# Fitting a minibinder to a DUF3969 family protein

How can a small protein cover a surface where charged and oily side chains lie side by side? Burying a charge costs energy unless a polar partner replaces the displaced water, whereas nonpolar groups generally gain from burial. The target, a DUF3969 family protein, presents both kinds on a mostly helical face.

Target sequence: MTRLNYSISDKQTSKFISLLTLGVLTALDKNLISIDEAEGFVFKPYLAKFLEQIDSDEKLIEIINLGCELEDVECLIPEQLQASIEELIQKTITVISQNEDFDRLIDKEINIVDD

Starting binder, 94 residues: SELRKLAGKIPVSDVVLDAYRAFLREEMGYDDLTEDESRNVLRYYVVLRHMNADELEAEFVALGGDPADREALRAFVRRQSTREAVAIVRAENQ

The two are predicted to dock like this:
């Protein structure tokens, strides 16, 4: 089995996760993935914990934790789901745009790994 | 505890809290929880349903549930995680 690896430092993790989160939220917004898949990929309480441990941006941590509630919005107040996704997209854009000190991702080596 | 630390990080929006409080009263019969208690129940509930998802699906199947019935599974997970969250909050207040 072939796998793709990126090496991401803890200083670059916040930017990497921010961009990934924006992509996942955009995919949710366009009905390309389900909330189940987003929870299997990025919206996990343990990811928020990891980001806290590396002293990531508090706004990013809040976004991840809010993402963990999206299934509950869908189940309990479905009319609010689209607005919640749109709000998280805007918050994520703001995090990316306001963090000039995020390390750039341009010096990454991509590794192809066979199992 | 790990659960308490994770739950403390869950932001609680007013709209989700209002809907969850209605669920607590109307579907679960918990009509004696304060707003602060309900907020903490919601925090624990969110974490518990994520942490225990595989275990709760296995329990649902063991009780004769069909895991392909995603709505029934989600309802089961929500009820069980809510019961556990309420028990935790009540224990903390004693």
């Amino acid at each position: 089995m072939t796998r793709l690896n990126y090496s991401i430092s803890d200083k670059q993790t916040s930017k990497f996760i921010s961009l990934l989160t924006l992509g996942v939220l955009t995919a949710l917004d366009k009905n390309l993935i389900s909330i189940d898949e987003a929870e299997g990929f990025v919206f996990k309480p343990y990811l928020a914990k990891f980001l806290e441990q590396i002293d990531s941006d508090e706004k990013l941590i809040e976004i991840i934790n809010l993402g963990c509630e999206l299934e509950d919005v869908e189940c309990l107040i479905p009319e609010q789901l689209q607005a919640s996704i749109e709000e998280l997209i805007q918050k994520t854009i703001t995090v990316i745009s306001q963090n000039e000190d995020f390390d750039r991702l341009i010096d990454k080596e991509i590794n192809i790994v066979d199992d | 505890s790990e659960l308490r630390k994770l739950a403390g990080k869950i932001p609680v929006s007013d709209v989700v809290l209002d809907a969850y409080r209605a669920f607590l009263r109307e579907e679960m019969g918990y009509d004696d929880l304060t707003e602060d208690e309900s907020r903490n129940v919601l925090r624990y509930y969110v974490v518990l349903r994520h942490m225990n998802a595989d275990e709760l699906e296995a329990e649902f199947v063991a009780l004769g549930g069909d895991p392909a019935d995603r709505e029934a599974l989600r309802a089961f997970v929500r009820r069980q995680s809510t019961r556990e969250a309420v028990a935790i909050v009540r224990a903390e207040n004693q």

All structures and outcomes here are computed, with no affinity measurements behind them. Each design mutates the reference, meaning the best binder so far, and is compared with it.

## Target Lys49 and the acidic patch

With Lys5Phe/Ile10Met, is binding to the target tightened or loosened?

Prediction: Tightened, by the look of it. In binder helix 1, Lys5 has no lasting contact, whereas Phe5 rests against target Lys49, whose hydrocarbon stem can suit a ring. In the following loop, residue 10 trades target Glu69 for Asn65. Neither mutation can be credited alone, and both enter the reference.

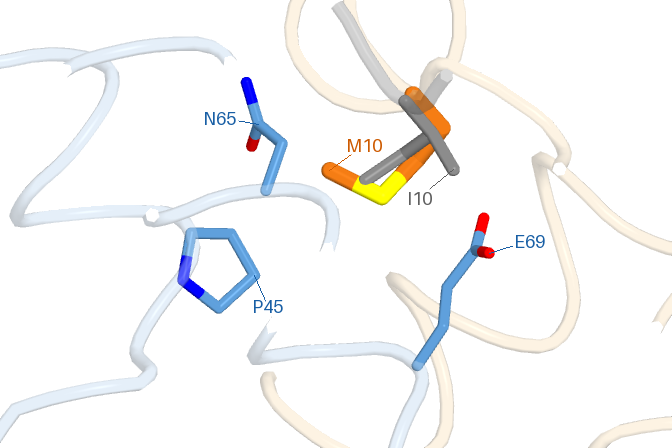
Ile10Met, with the old side chain gray, the new one orange, and target Pro45, Asn65 and Glu69 blue. These views use one predicted model apiece and draw its polar contacts as dashes; only those that persist from model to model count as bonds in the text.

Does Arg78Glu compromise binding?

Prediction: Yes, binding is compromised. Arg78 in binder helix 4 lies against target Cys75, while glutamate only grazes target Leu76. Lost packing is a likely cause, and the acidic surroundings may also disfavor glutamate.

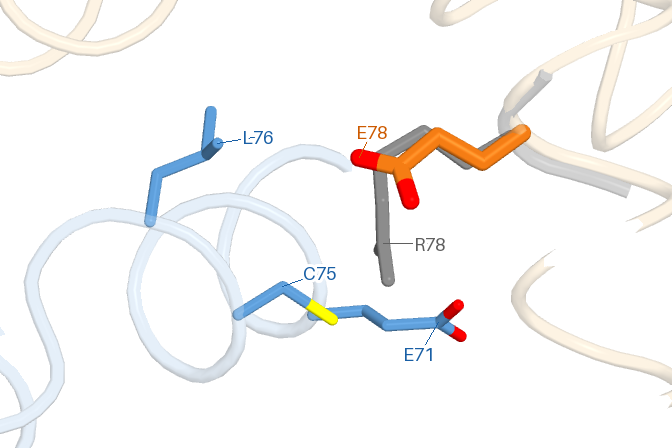
Arg78Glu with target Glu71, Cys75 and Leu76.

Does Tyr45Glu/Arg74Leu damage binding to the target?

Prediction: It does; binding suffers. Tyr45 in binder helix 3 contacts and hydrogen-bonds to target Asp72, and glutamate puts a like charge there instead. In helix 4, Leu74 still touches target Glu71 but loses arginine's salt bridges to target Glu71 and Glu74. Either mutation could be responsible.

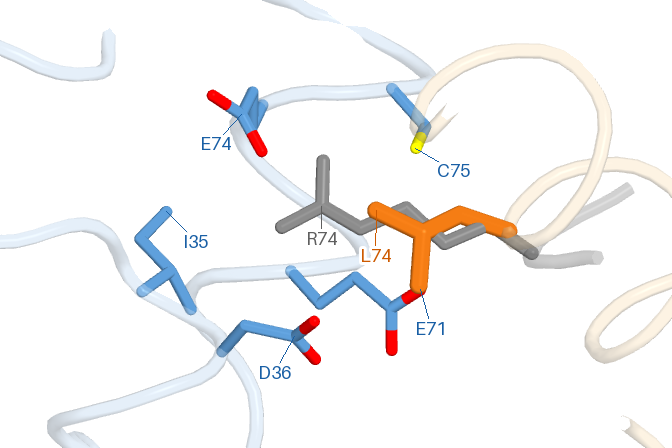
Arg74Leu with target Asp36, Glu71, Glu74 and Cys75.

## Around target Leu76, Pro45 and Glu69

Does Tyr20Ile tighten or loosen binding?

Prediction: It appears to loosen it. Tyr20 in binder helix 2 covers target Leu76, which isoleucine scarcely reaches. A nonpolar side chain probably needs enough length to be useful here.

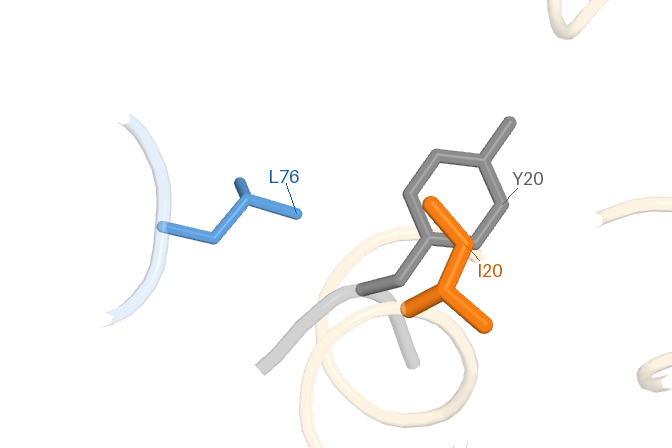
Tyr20Ile with target Leu76.

Is binding compromised by Phe23Lys?

Prediction: Yes, severely. Phe23, also in binder helix 2, sits against target Leu76, while lysine hardly meets it. Placing a charge beside this oily side chain is plausibly costly.

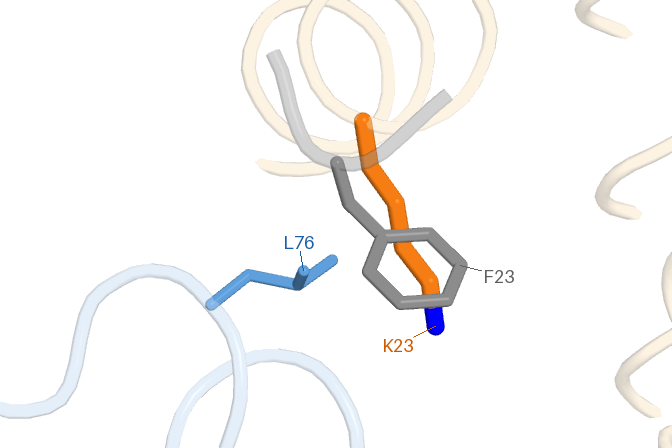
Phe23Lys with target Leu76.

Would you expect His50Val to damage binding?

Prediction: It doesn't; binding is stable. His50 in binder helix 3 touches target Glu39, Pro45 and Cys68 and hydrogen-bonds to the Cys68 backbone. Valine keeps only Pro45. New contacts elsewhere, including binder Met10 with target Pro45, may compensate. The reference retains histidine.

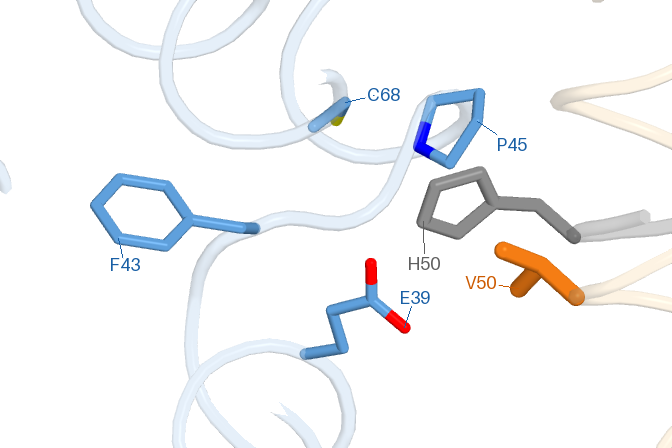
His50Val with target Glu39, Phe43, Pro45 and Cys68.

With Ala19Gly, is binding tighter or looser?

Prediction: Looser, it seems. The methyl group of Ala19 in binder helix 2 nestles against target Leu76 and Ile77, whereas glycine only brushes Leu76. Glycine's flexibility may also destabilize the helix.

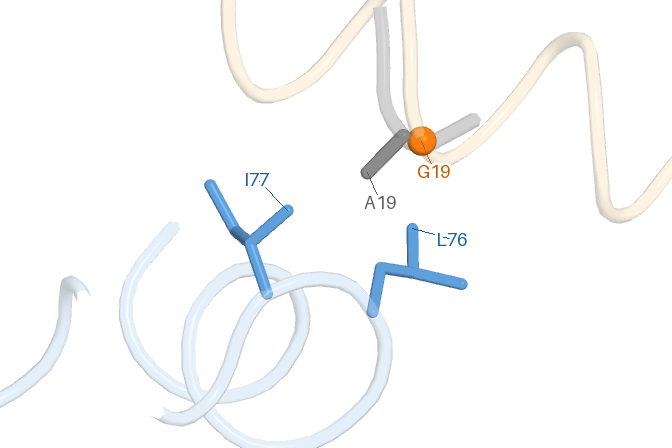
Ala19Gly with target Leu76 and Ile77.

Does Val12Asn compromise binding?

Prediction: No, binding is intact. In the binder loop, Val12 makes a backbone hydrogen bond to target Glu69, while asparagine has only marginal contact. The contacts do not explain why this loss is tolerated. Valine stays in the reference.

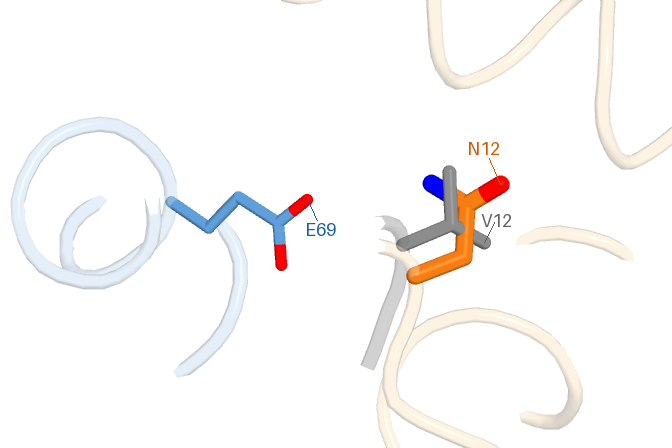
Val12Asn with target Glu69.

Is Phe23Leu damaging to binding?

Prediction: It isn't; binding holds steady. Like lysine, leucine gives up most of the ring's contact with target Leu76. Their different outcomes suggest that nonpolar character matters more here than that particular contact. The reference keeps phenylalanine.

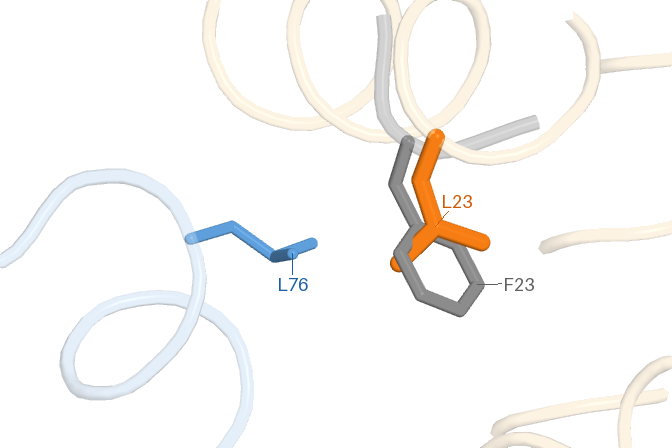
Phe23Leu with target Leu76.

## The binder's first helix and loop

With Gly8Lys, is binding tightened or loosened?

Prediction: Tightened, apparently. Gly8 in the binder loop has no persistent partner, but Lys8 makes a backbone hydrogen bond to target Lys49. Binder Met10 and Val47 also gain contact with target Pro45, and binder Val16 with target Glu69. The benefit may come from a less flexible loop rather than the added charge. Lys8 joins the reference.

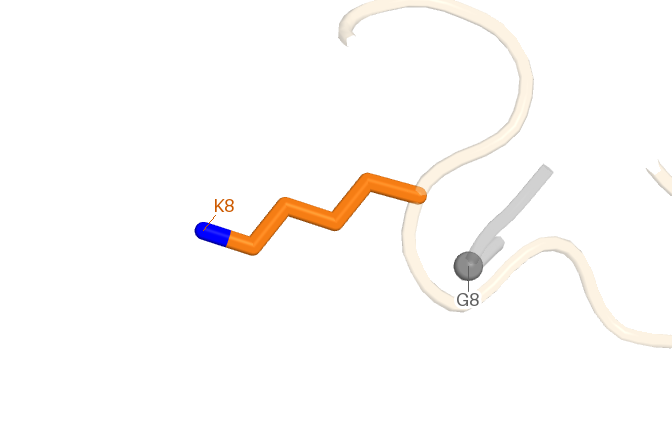
Gly8Lys, with no target residue near enough to be drawn.

Will Ser13Ala compromise binding?

Prediction: Yes, binding weakens. Ser13 in the binder loop holds target Glu69 through both backbone and side-chain hydrogen bonds. Alanine makes neither, suggesting that the hydroxyl helps position the loop against this carboxylate.

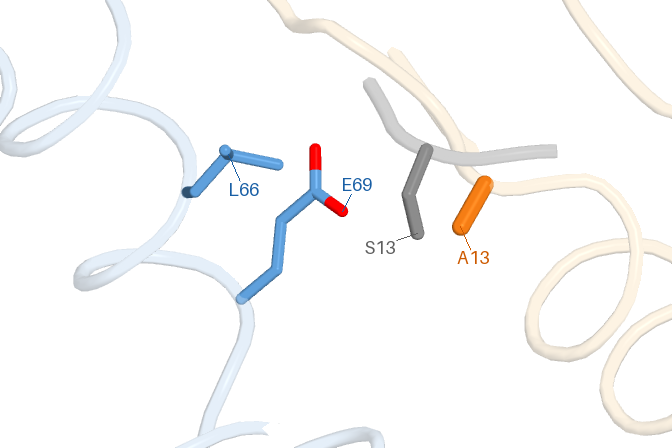
Ser13Ala with target Leu66 and Glu69.

Does Phe5Ile damage binding to the target?

Prediction: It does; binding suffers. Phe5 in binder helix 1 leans on target Lys49, whereas isoleucine finds no stable contact, and the hydrogen bond from binder Lys8 disappears too. A shorter, branched side chain seems a poor substitute for the flat ring.

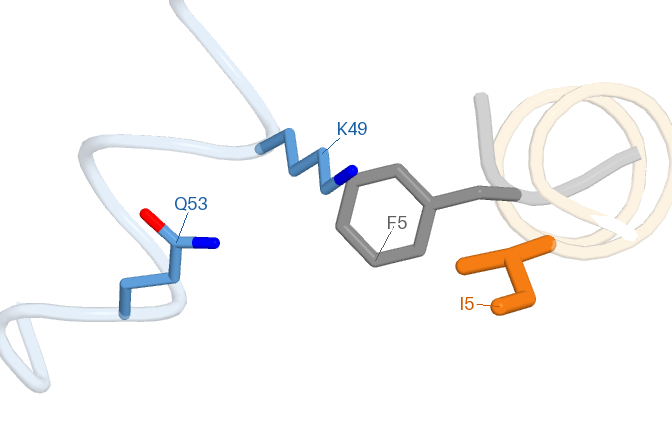
Phe5Ile with target Lys49 and Gln53.

## Binder helices 3 and 4

Does Arg78Ala tighten or loosen binding?

Prediction: It loosens it greatly, by the look of it. Arginine's contact with target Cys75 vanishes, and alanine offers no replacement from helix 4. Glutamate also loses that contact, so arginine's reach, and perhaps its positive charge, appears important.

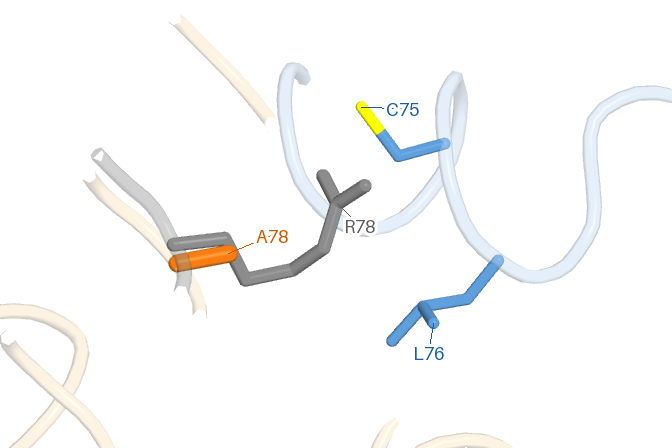
Arg78Ala with target Cys75 and Leu76.

Is binding compromised by Leu42Tyr?

Prediction: It isn't; it is strengthened. Leu42 in binder helix 3 makes no sustained contact. Tyrosine reaches target Glu69 and Asp72 and hydrogen-bonds to Asp72. A ring tipped with a hydroxyl probably suits this patch by covering it while giving a carboxylate a partner. Tyr42 enters the reference.

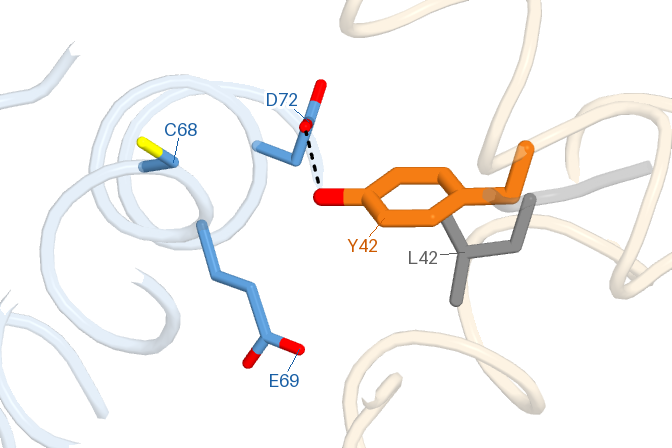
Leu42Tyr with target Cys68, Glu69 and Asp72.

## The target helix bearing Lys49

Would Leu6Val/Pro11Gln damage binding?

Prediction: No; binding is about the same. In binder helix 1, residue 6 keeps target Tyr46 and exchanges target Lys49 for Pro45. Loop residue 11 touches target Asn65 either way. The packing seems comparable, and neither mutation is carried forward.

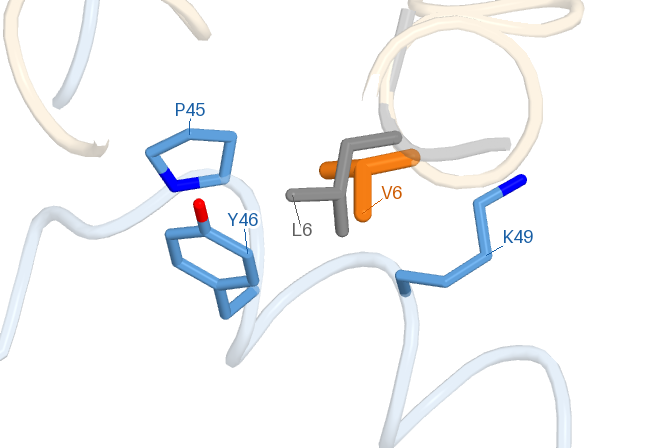
Leu6Val with target Pro45, Tyr46 and Lys49.

With Phe5Tyr, is binding tightened or loosened?

Prediction: Loosened, by the look of it. Tyrosine preserves the ring's contact with target Lys49 and adds a hydrogen bond to target Glu52. However, binder Lys8 loses its backbone hydrogen bond, and binder Met10 and Val47 leave target Pro45. Accommodating the hydroxyl may cost more than the new bond returns.

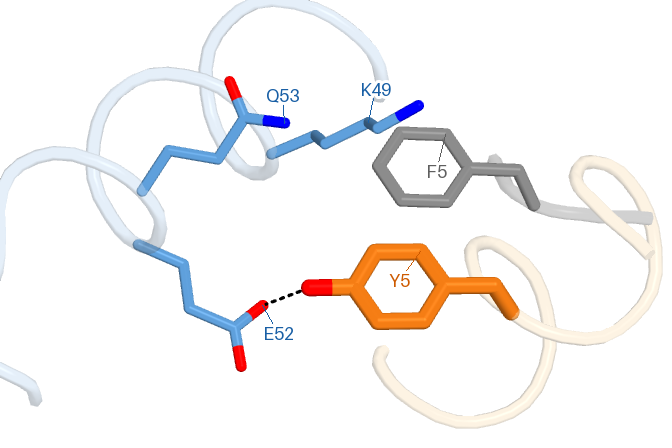
Phe5Tyr with target Lys49, Glu52 and Gln53.

## The whole interface

The best design carries Lys5Phe/Gly8Lys/Ile10Met/Leu42Tyr and is predicted to bind far better than the starting binder.

Final sequence: SELRFLAKKMPVSDVVLDAYRAFLREEMGYDDLTEDESRNVYRYYVVLRHMNADELEAEFVALGGDPADREALRAFVRRQSTREAVAIVRAENQ

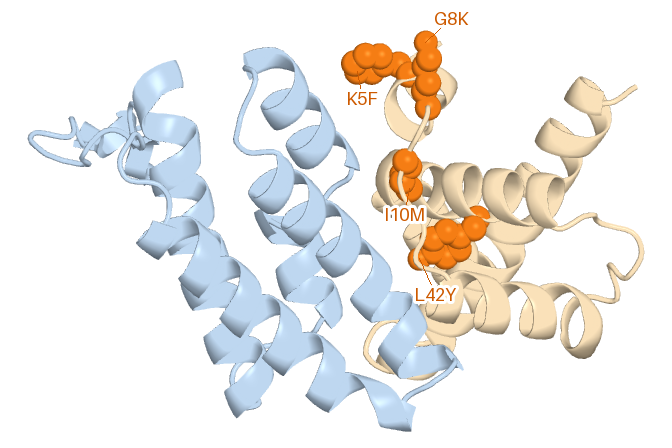
The final complex, with the target pale blue, the binder pale orange and side chains that differ from the start as orange spheres.

The predictions favor a binder that matches each region separately. Against target Leu76 and Ile77, they favor the methyl group of binder Ala19, the ring of Tyr20 and a nonpolar residue, phenylalanine or leucine, at position 23. Against target Glu69 and Asp72, they favor hydroxyl donors: binder Ser13, Tyr42 and probably Tyr45. Near target Glu71, Glu74 and Cys75, they favor long, positive side chains: binder Arg78 and probably Arg74. The case for Tyr45 and Arg74 is less certain because they are only mutated together.

Beside target Lys49, the preferred binder has phenylalanine at position 5, ahead of isoleucine or tyrosine, and lysine rather than glycine at position 8. Binder positions 12 and 50, and 6 and 11 as a pair, tolerate the substitutions tried. The predictions argue against lysine or lost bulk at the positions sensitive to them (lysine at 23, smaller side chains at 19, 20 and 78), against glutamate facing the acidic patch, and against adding a hydrogen bond at the expense of neighboring contacts.